Computational Optimization of an Antibody Fv Against the Antitoxin RelB

Target, the addiction module antitoxin RelB from Desulfobacterales (possibly one domain of it): MAYRLIYHADVKNTDLPKIDNKNKAMIKRAIKEHLAMQPEKYGSPLRRTLKGYWKLRVGDYRVIFKISGYDIFILGIMNRKSVYSQINKRVVVQ

Starting design, an antibody Fv with a heavy chain (HC) and a light chain (LC), each numbered sequentially from its first residue: VH: QVHLVQSGAEVKKPGASVKVSCKASGYNFTDFYIHWVRQAPGQRLEWMGWINLDLGTTRYSQKFQDRVTITRDTSASTAYMELSSLRSEDTAVYYCALQYKGIEMPALPIWGQGTMVTVSS VL: DIVMTQSPDSLAVSLGERATINCKSSQNLFKSVTKKNFFAWYQQKPGQPPKLLFYWGSTRASGVPDRFSGSGSGTDFTLTISSLQAEDVAVYYCHQTAHAYQTFGGGTKVEIK

A model of the two together, with the target as the first chain:
Amino acid sequence: MAYRLIYHADVKNTDLPKIDNKNKAMIKRAIKEHLAMQPEKYGSPLRRTLKGYWKLRVGDYRVIFKISGYDIFILGIMNRKSVYSQINKRVVVQ
Amino acid sequence: QVHLVQSGAEVKKPGASVKVSCKASGYNFTDFYIHWVRQAPGQRLEWMGWINLDLGTTRYSQKFQDRVTITRDTSASTAYMELSSLRSEDTAVYYCALQYKGIEMPALPIWGQGTMVTVSS
Amino acid sequence: DIVMTQSPDSLAVSLGERATINCKSSQNLFKSVTKKNFFAWYQQKPGQPPKLLFYWGSTRASGVPDRFSGSGSGTDFTLTISSLQAEDVAVYYCHQTAHAYQTFGGGTKVEIK
Repeated sequence: MAYRLIYHADVKNTDLPKIDNKNKAMIKRAIKEHLAMQPEKYGSPLRRTLKGYWKLRVGDYRVIFKISGYDIFILGIMNRKSVYSQINKRVVVQ
Repeated sequence: QVHLVQSGAEVKKPGASVKVSCKASGYNFTDFYIHWVRQAPGQRLEWMGWINLDLGTTRYSQKFQDRVTITRDTSASTAYMELSSLRSEDTAVYYCALQYKGIEMPALPIWGQGTMVTVSS
Repeated sequence: DIVMTQSPDSLAVSLGERATINCKSSQNLFKSVTKKNFFAWYQQKPGQPPKLLFYWGSTRASGVPDRFSGSGSGTDFTLTISSLQAEDVAVYYCHQTAHAYQTFGGGTKVEIK
């Protein structure tokens, strides 16, 4: 049985428009094959201000997510160079 | 606007199977979940399962897990629910309902018109 | 599974009077990740599919009249119709959306006294 994926509004409105179609396809495949099925196997837990969140590495991109029961809340999909400077305002304030 | 149009009423004998379709129009089919919910006459709403229309992944109610199969055909913008080994207590209206994948509305804002399935000998 | 218990099973209310419907969840529907209750209300009229009234417990869906209000948090939720109209005669259902296995309440039938 697969996890239900629920997206932060900024994923659609901000993150995905910045990503070219090739990288979007790679990210979608990783979400389908890894994240939706075995998030704790393929994800890495985060620490400090992002404690309780996880990351999935997809090339130069990071999918930041939280597991809640059988739901995965996808907080952001961003380039590795900018993810931590941008994602904290989504975590702390909500 | 997004609309869900379901297939017509069905009459089945006990032991048969039924497959109900739910065609979506006016939106990108793969951006949503489709839930199936049934209602026996005079009874409560009963959730059967959902499908992620993009990934094709599913989750079923434990009550129906052994008899229900939910599928989709992306090219036809249609989701399907098949219930096997029908019994008289499966007589109900079967609804499909749409859930957006965004956190903004974790609820079922859009419903099909319902499909009456009657199981009688 | 999460049990959703509605009360009363039915109620009769005079036109223009207040109708109050309660729903209790066997588990907390508040999710800390969003700080929101994953709870919804639906209205169902005879021969029609359910219509969404509220999500997140108290957030009004589009097109729902101001006389309807949703309140509560955690395990206890209330739907109120401040001044019942003839078109409000329906069965009202609560719904938990917090867990993989969705569940609905048993319904509350609202009638004109």

Every structure and every binding outcome described here was computed, not measured in an experiment.

1. The first candidate carried two mutations, HC Q99V in CDR-H3 and LC K31S in CDR-L1. It was a much poorer predicted binder than the starting design, which remained the reference. In the reference, HC Gln99 hydrogen-bonded to target Arg4, while LC Lys31 hydrogen-bonded to target Ser68, formed a salt bridge with target Asp71 and packed against target Phe73. The model of the candidate gave no dependable pose, so its new contacts cannot be read. A likely factor is lost polarity and charge: valine's side chain cannot hydrogen-bond, and serine cannot form a salt bridge. The two effects were not separated.

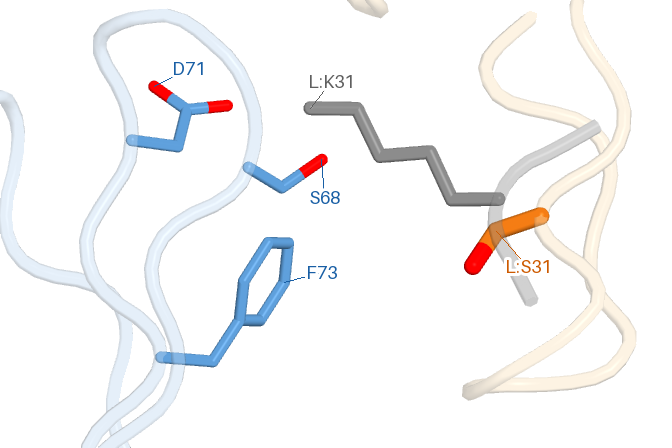
Close-up of LC K31S, with the old side chain in gray, the new one in orange and target residues Ser68, Asp71 and Phe73 in blue; the variant is laid onto the earlier design's pose. The close-ups each come from a single predicted structure, whose polar contacts are dashed; some don't hold up in repeat predictions, and the text doesn't count them.

2. The next candidate combined HC L55W in CDR-H2 with HC K101M in CDR-H3. It was predicted to bind more weakly than the reference, which stayed unchanged. HC Leu55 had packed against target Lys32; Trp55 reached target Leu5, Ile31 and Lys32, and its backbone hydrogen-bonded to Lys32. HC Met101 kept the contacts of Lys101, namely backbone pairing with target Tyr7 and packing against it. More contact therefore did not mean a better prediction. One possible cost is charge repulsion, since HC Arg72 now lay close to target Lys32, but the contacts do not settle the matter.

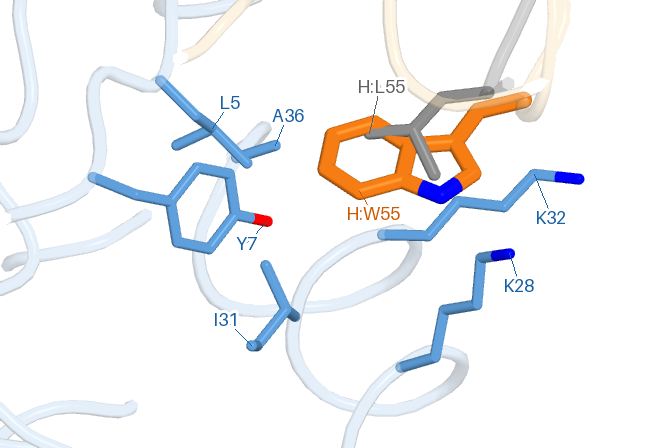
Close-up of HC L55W with target residues Leu5, Tyr7, Lys28, Ile31, Lys32 and Ala36.

3. This candidate had a single mutation, HC G102T in CDR-H3. The modelled interaction got stronger, and the candidate became the reference. HC Gly102 had sat at the margin of target Ile6 and Tyr7. Thr102 still made only slight contact, now with target Ala9 as well. The larger change was elsewhere: HC Asp31 in CDR-H1 formed a salt bridge with target Lys12. That pairing of opposite charges may account for part of the gain, although the contacts do not show how residue 102 brought it about.

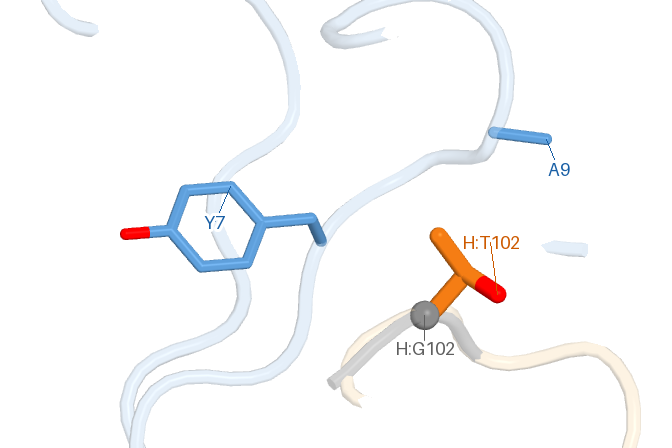
Close-up of HC G102T with target residues Tyr7 and Ala9.

4. Two CDR-H2 mutations came next, HC W50P and HC T58S. Together they were predicted to destabilize the complex severely, and the reference was kept. HC Trp50 had packed against target Tyr3 and Arg4, whereas Pro50 had no lasting contact with the target. HC Ser58, like Thr58 before it, made only marginal contact, now with target Ala2 alone. Packing also disappeared between HC Arg59 and target Tyr70, and between LC Lys31 and Val33 and target Phe73. LC Ala100 gained packing against Tyr70, and HC Arg72 again came near target Lys32. Losing tryptophan's broad aromatic surface is the likeliest cause, though the pair was not split.

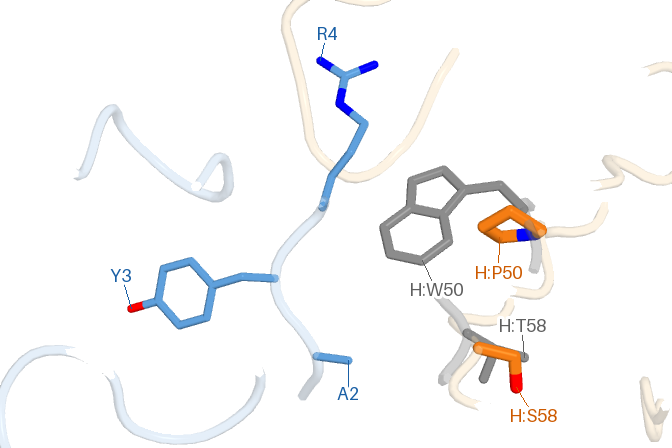
Close-up of HC W50P and HC T58S with target residues Ala2, Tyr3 and Arg4.

5. Here HC I103V in CDR-H3 was paired with LC F38Y in CDR-L1. The modelled interface deteriorated, so the reference stood. HC Ile103 had packed against target Ile6, Phe73, Val93 and Gln94 and paired through its backbone with target Tyr7. Val103 kept only the packing against Ile6 and Phe73. LC Phe38 had packed against Phe73, but Tyr38 held no lasting contact, and LC Lys31 and Thr34 also lost their packing there. LC Ala100 did gain packing against target Tyr70. Valine's smaller side chain probably filled the hydrophobic site less well; how much tyrosine contributed is unknown.

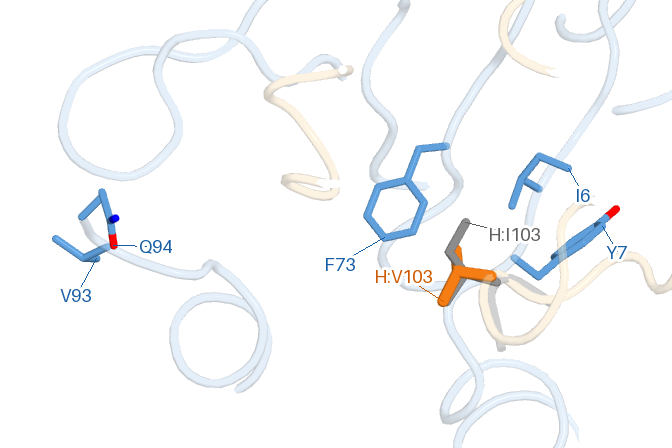
Close-up of HC I103V with target residues Ile6, Tyr7, Phe73, Val93 and Gln94.

6. Two light-chain mutations followed, F38W in CDR-L1 and A100R in CDR-L3. This candidate was a better predicted binder and became the reference with both changes. LC Trp38 still packed against target Phe73, as Phe38 had. LC Ala100 had made only slight contact with the target, while Arg100 packed against target Met1 and Tyr70 and hydrogen-bonded to Tyr70. The side chain of HC Arg59 gained a hydrogen bond to the backbone of Tyr70 but lost its packing there. LC Lys35 and His99 lost packing against target Val92 and Tyr70, respectively. Arginine's long, polar side chain offers contacts that alanine cannot, a plausible source of the gain, but the pair leaves tryptophan's share open.

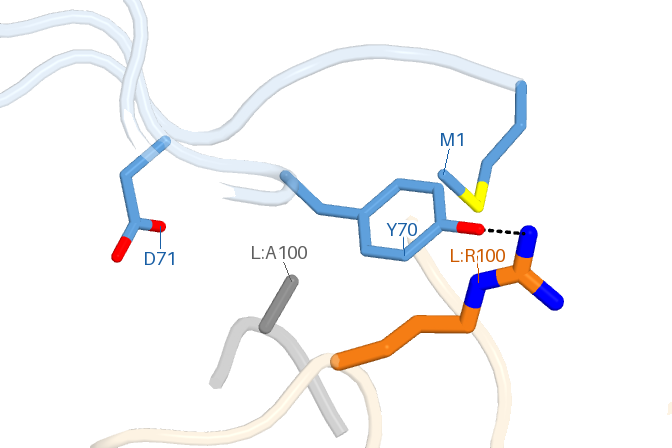
Close-up of LC A100R with target residues Met1, Tyr70 and Asp71.

7. The mutations in this candidate were HC L55Y in CDR-H2 and LC V33G in CDR-L1. It was predicted to bind more weakly than the reference, which was retained. HC Leu55 had packed against target Lys28 and Lys32 and hydrogen-bonded to Lys32 through its backbone. Tyr55 added packing against target Leu5 and Ile31 but lost that hydrogen bond. LC Val33 had packed against target Lys66 and Phe73; Gly33 merely skirted target Tyr53 and Lys66. HC Asp54 also lost packing against Lys28, and HC Arg59 came near target Arg4, which has the same charge. Glycine has no side chain to fill the space, which may explain part of the loss.

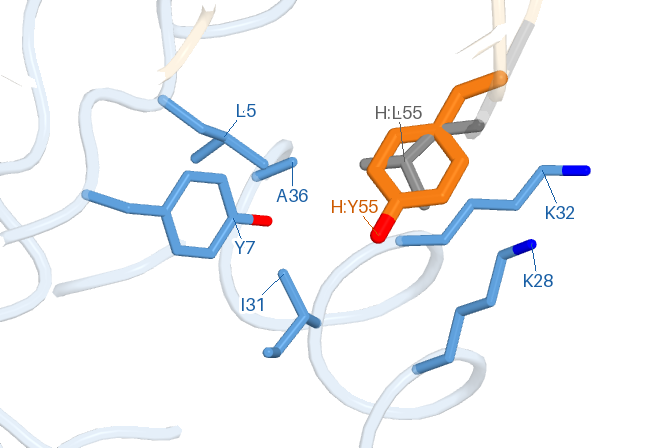
Close-up of HC L55Y with target residues Leu5, Tyr7, Lys28, Ile31, Lys32 and Ala36.

8. HC D31E in CDR-H1 was tried with HC T58V in CDR-H2. Predicted binding was essentially unchanged, and the reference was not replaced. HC Glu31 kept the salt bridge that Asp31 had made with target Lys12 and added packing against the same residue. HC Val58, like Thr58, stayed at the fringe of target Ala2. Aspartate and glutamate are both negatively charged, which probably explains why either could serve opposite a lysine.

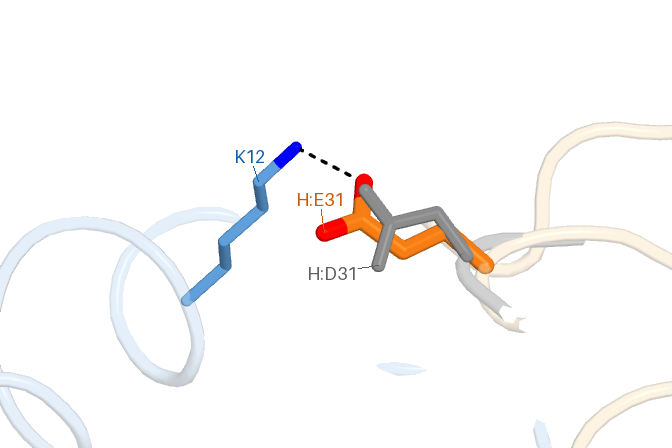
Close-up of HC D31E with target residue Lys12.

9. This candidate joined HC L55F in CDR-H2 to LC V33A in CDR-L1. The modelled interaction was about as strong as before, and the reference remained in place. HC Phe55 packed against target Leu5, Lys28, Ile31 and Lys32, but the backbone hydrogen bond from Leu55 to Lys32 was gone. LC Ala33 kept the packing against target Lys66 and lost that against Phe73. HC Asp54 no longer packed against Lys28. The added aromatic packing may have offset the losses, though this pair cannot show it.

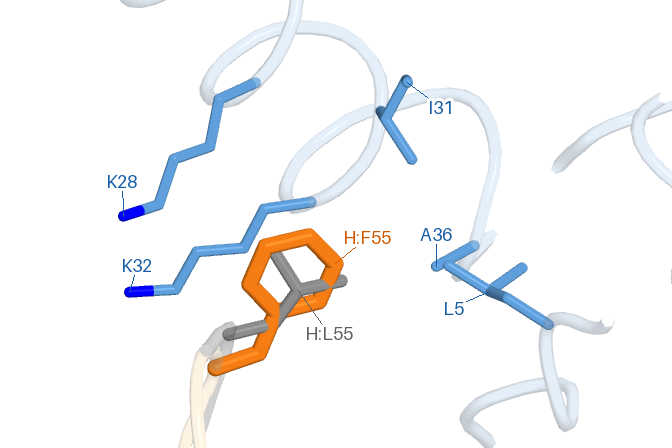
Close-up of HC L55F with target residues Leu5, Lys28, Ile31, Lys32 and Ala36.

10. A single mutation, HC P106R in CDR-H3, left the predicted binding practically the same, and the reference did not change. Neither Pro106 nor Arg106 had any lasting contact with the target. Because the residue lies away from the modelled interface, even a large change in size and charge probably had little to act on.

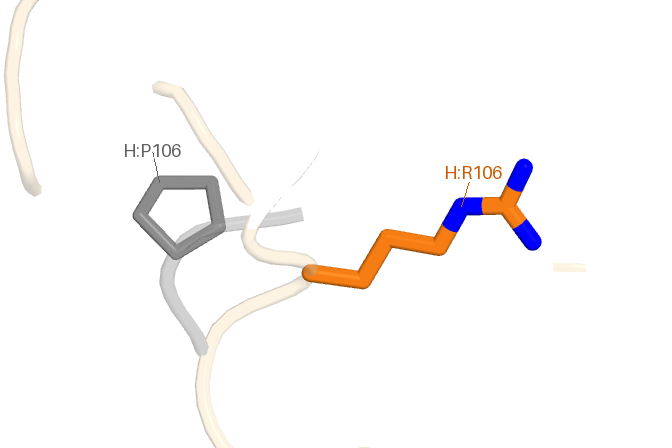
Close-up of HC P106R, with the old binder laid onto the new pose and no target residue close enough to be drawn.

11. HC R59D in CDR-H2 and LC R100M in CDR-L3 were introduced together. The result was a far poorer predicted binder, and the reference was kept. The side chain of HC Arg59 had hydrogen-bonded to the backbone of target Ala2 and Tyr70. LC Arg100 had packed against target Met1 and Tyr70 and hydrogen-bonded to Tyr70. No reliable pose emerged for the candidate, so the replacement contacts are unknown. Each mutation removed an arginine that hydrogen-bonded to the target, a plausible but unseparated cause.

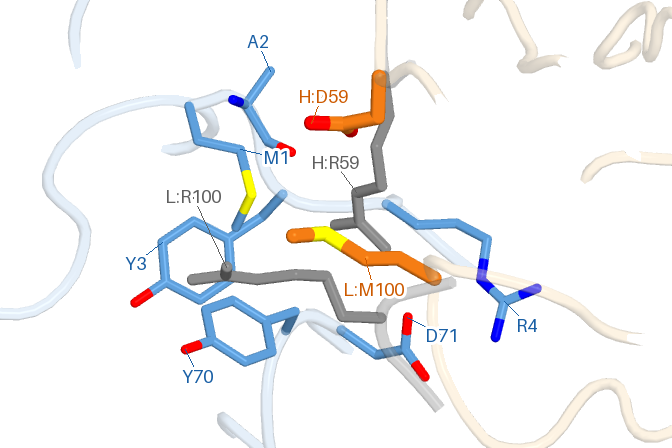
Close-up of HC R59D and LC R100M with target residues Met1, Ala2, Tyr3, Arg4, Tyr70 and Asp71; the variant is laid onto the earlier design's pose.

12. The next pair was HC Y33R in CDR-H1 and HC K101R in CDR-H3. It was predicted to weaken binding greatly, leaving the reference as it was. On paper the contacts survived: HC Arg33, like Tyr33, packed against target Arg4 and hydrogen-bonded to the backbone of target Leu5, and HC Arg101 kept the backbone pairing and packing with target Tyr7. LC Trp38 even gained packing against Arg4. The contact list alone thus does not explain the drop. Putting a positive charge at HC position 33, against the positively charged Arg4, is one likely penalty.

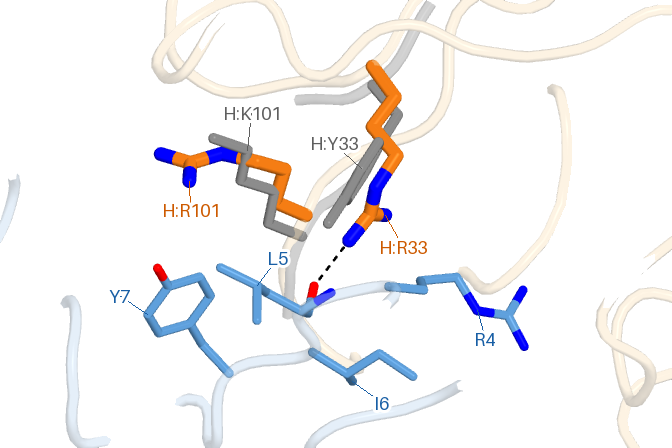
Close-up of HC Y33R and HC K101R with target residues Arg4, Leu5, Ile6 and Tyr7.

13. HC K101L in CDR-H3 was combined with LC T97S in CDR-L3. The modelled interface improved, and both mutations entered the reference. HC Leu101 kept the backbone pairing and packing with target Tyr7, and LC Ser97 kept the backbone hydrogen bond that Thr97 had made to target Arg4. Nearby, HC Leu55 gained packing against target Leu5, while HC Asp54 lost packing against target Lys28. Leucine may suit the space beside Tyr7 because it is hydrophobic and uncharged, but these small shifts do not fully explain the gain.

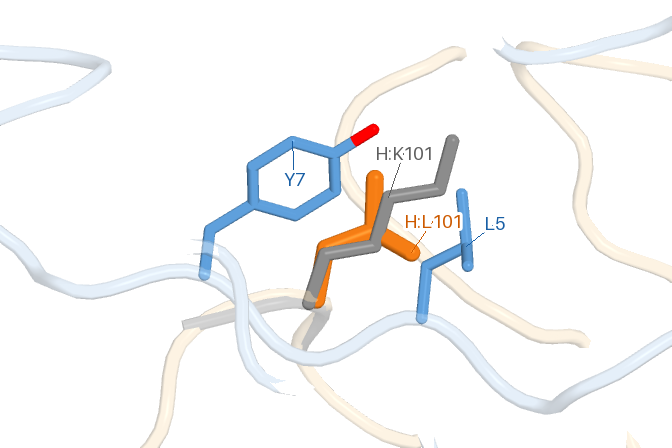
Close-up of HC K101L with target residues Leu5 and Tyr7.

14. HC L55Y returned on this newer background, now with LC R100L. The complex was predicted to be less stable, and the reference held. HC Tyr55 packed against target Leu5, Lys28, Ile31 and Lys32 and hydrogen-bonded to target Tyr7, but Leu55's backbone hydrogen bond to Lys32 was lost. LC Leu100 still packed against target Met1 and Tyr70 without Arg100's hydrogen bond to Tyr70. HC Arg59 again lay near target Arg4. Leucine's side chain cannot hydrogen-bond, which may be part of the cost, though the tyrosine could also have contributed.

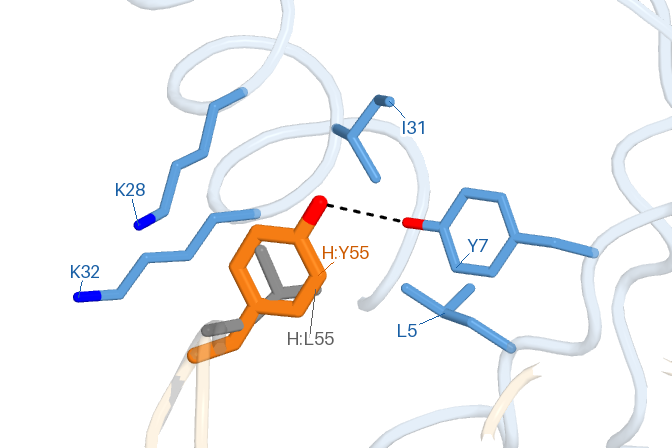
Close-up of HC L55Y with target residues Leu5, Tyr7, Lys28, Ile31 and Lys32.

15. LC S97L in CDR-L3 was tested alone. It made no real difference to predicted binding, so the reference was unchanged. Both Ser97 and Leu97 hydrogen-bonded to target Arg4 through the backbone. Since the side chain does not make that bond, its identity probably matters little here.

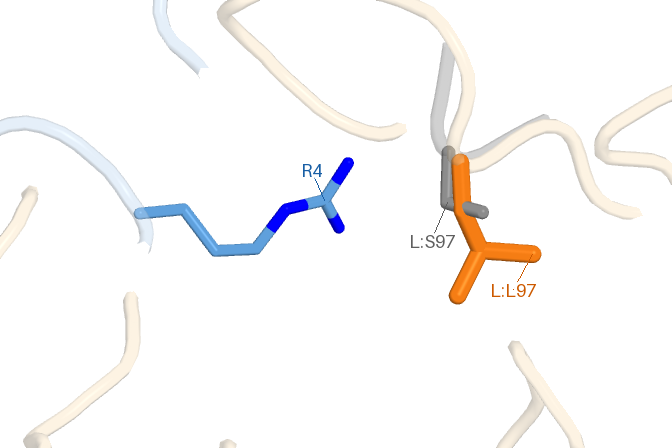
Close-up of LC S97L with target residue Arg4.

16. HC R59Y in CDR-H2 was paired with LC S97T in CDR-L3. The candidate came out level with the reference in predicted binding and did not replace it. HC Tyr59 packed against target Met1 but lost Arg59's hydrogen bonds to the backbone of target Ala2 and Tyr70. LC Thr97 kept the backbone bond to target Arg4. Among the other gains, HC Thr102 packed against target Ala9, LC His99 hydrogen-bonded to Arg4 through its backbone, and LC Arg100 hydrogen-bonded to the backbone of Met1. Against these, LC Lys31 lost its bond to target Ser68, LC Thr34 its packing against target Phe73, and LC Arg100 its packing against Met1. Gains and losses may roughly have cancelled.

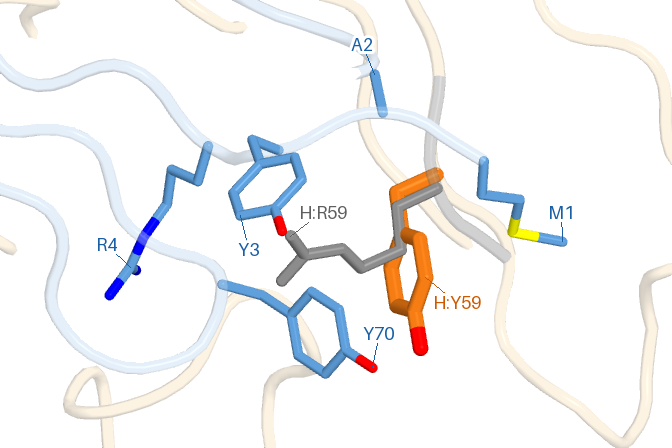
Close-up of HC R59Y with target residues Met1, Ala2, Tyr3, Arg4 and Tyr70.

The overall best was the reference set by candidate 13, a far better predicted binder than the starting design. It carries HC K101L and G102T, and LC F38W, T97S and A100R: VH: QVHLVQSGAEVKKPGASVKVSCKASGYNFTDFYIHWVRQAPGQRLEWMGWINLDLGTTRYSQKFQDRVTITRDTSASTAYMELSSLRSEDTAVYYCALQYLTIEMPALPIWGQGTMVTVSS VL: DIVMTQSPDSLAVSLGERATINCKSSQNLFKSVTKKNWFAWYQQKPGQPPKLLFYWGSTRASGVPDRFSGSGSGTDFTLTISSLQAEDVAVYYCHQSAHRYQTFGGGTKVEIK

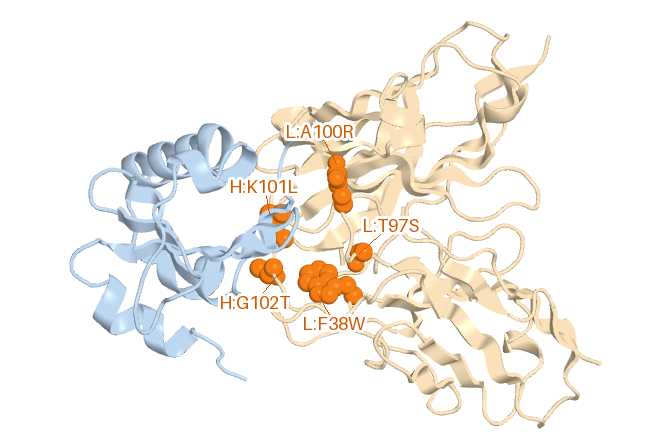
The whole final complex, with the target in pale blue, the binder in pale orange and the side chains that differ from the start shown as orange spheres.

What the predictions favor against this target is a binder that matches a surface of positive charges and aromatic rings. Negative side chains suit its lysines: HC Asp31 faces Lys12, where glutamate also served, and HC Asp54 faces Lys28. Aromatic HC Tyr33 and Trp50 sit against Arg4, and the pairs containing Y33R or W50P fared much worse. At HC 55, leucine is the safest choice; phenylalanine was tolerated in a pair, while tryptophan and tyrosine appeared only in poorer ones.

In CDR-H3, the predictions favor leucine at 101, threonine at 102 and isoleucine at 103, though only the threonine was tested alone. In the light chain, Val33 and Trp38 serve the hydrophobic area around Phe73, Lys31 offers polar contact with Ser68, and Arg100 combines packing with a hydrogen bond at Tyr70. Position LC 97 works through its backbone, so its side chain is flexible. HC 59 accepted tyrosine as well as arginine, but aspartate occurred in a pair that failed badly in the models.

The things to avoid are added positive charge near Arg4, loss of side-chain bulk around Phe73, and the assumption that a larger residue with more contacts must bind better. Most of these lessons come from paired mutations, so they remain provisional until each change is tested alone.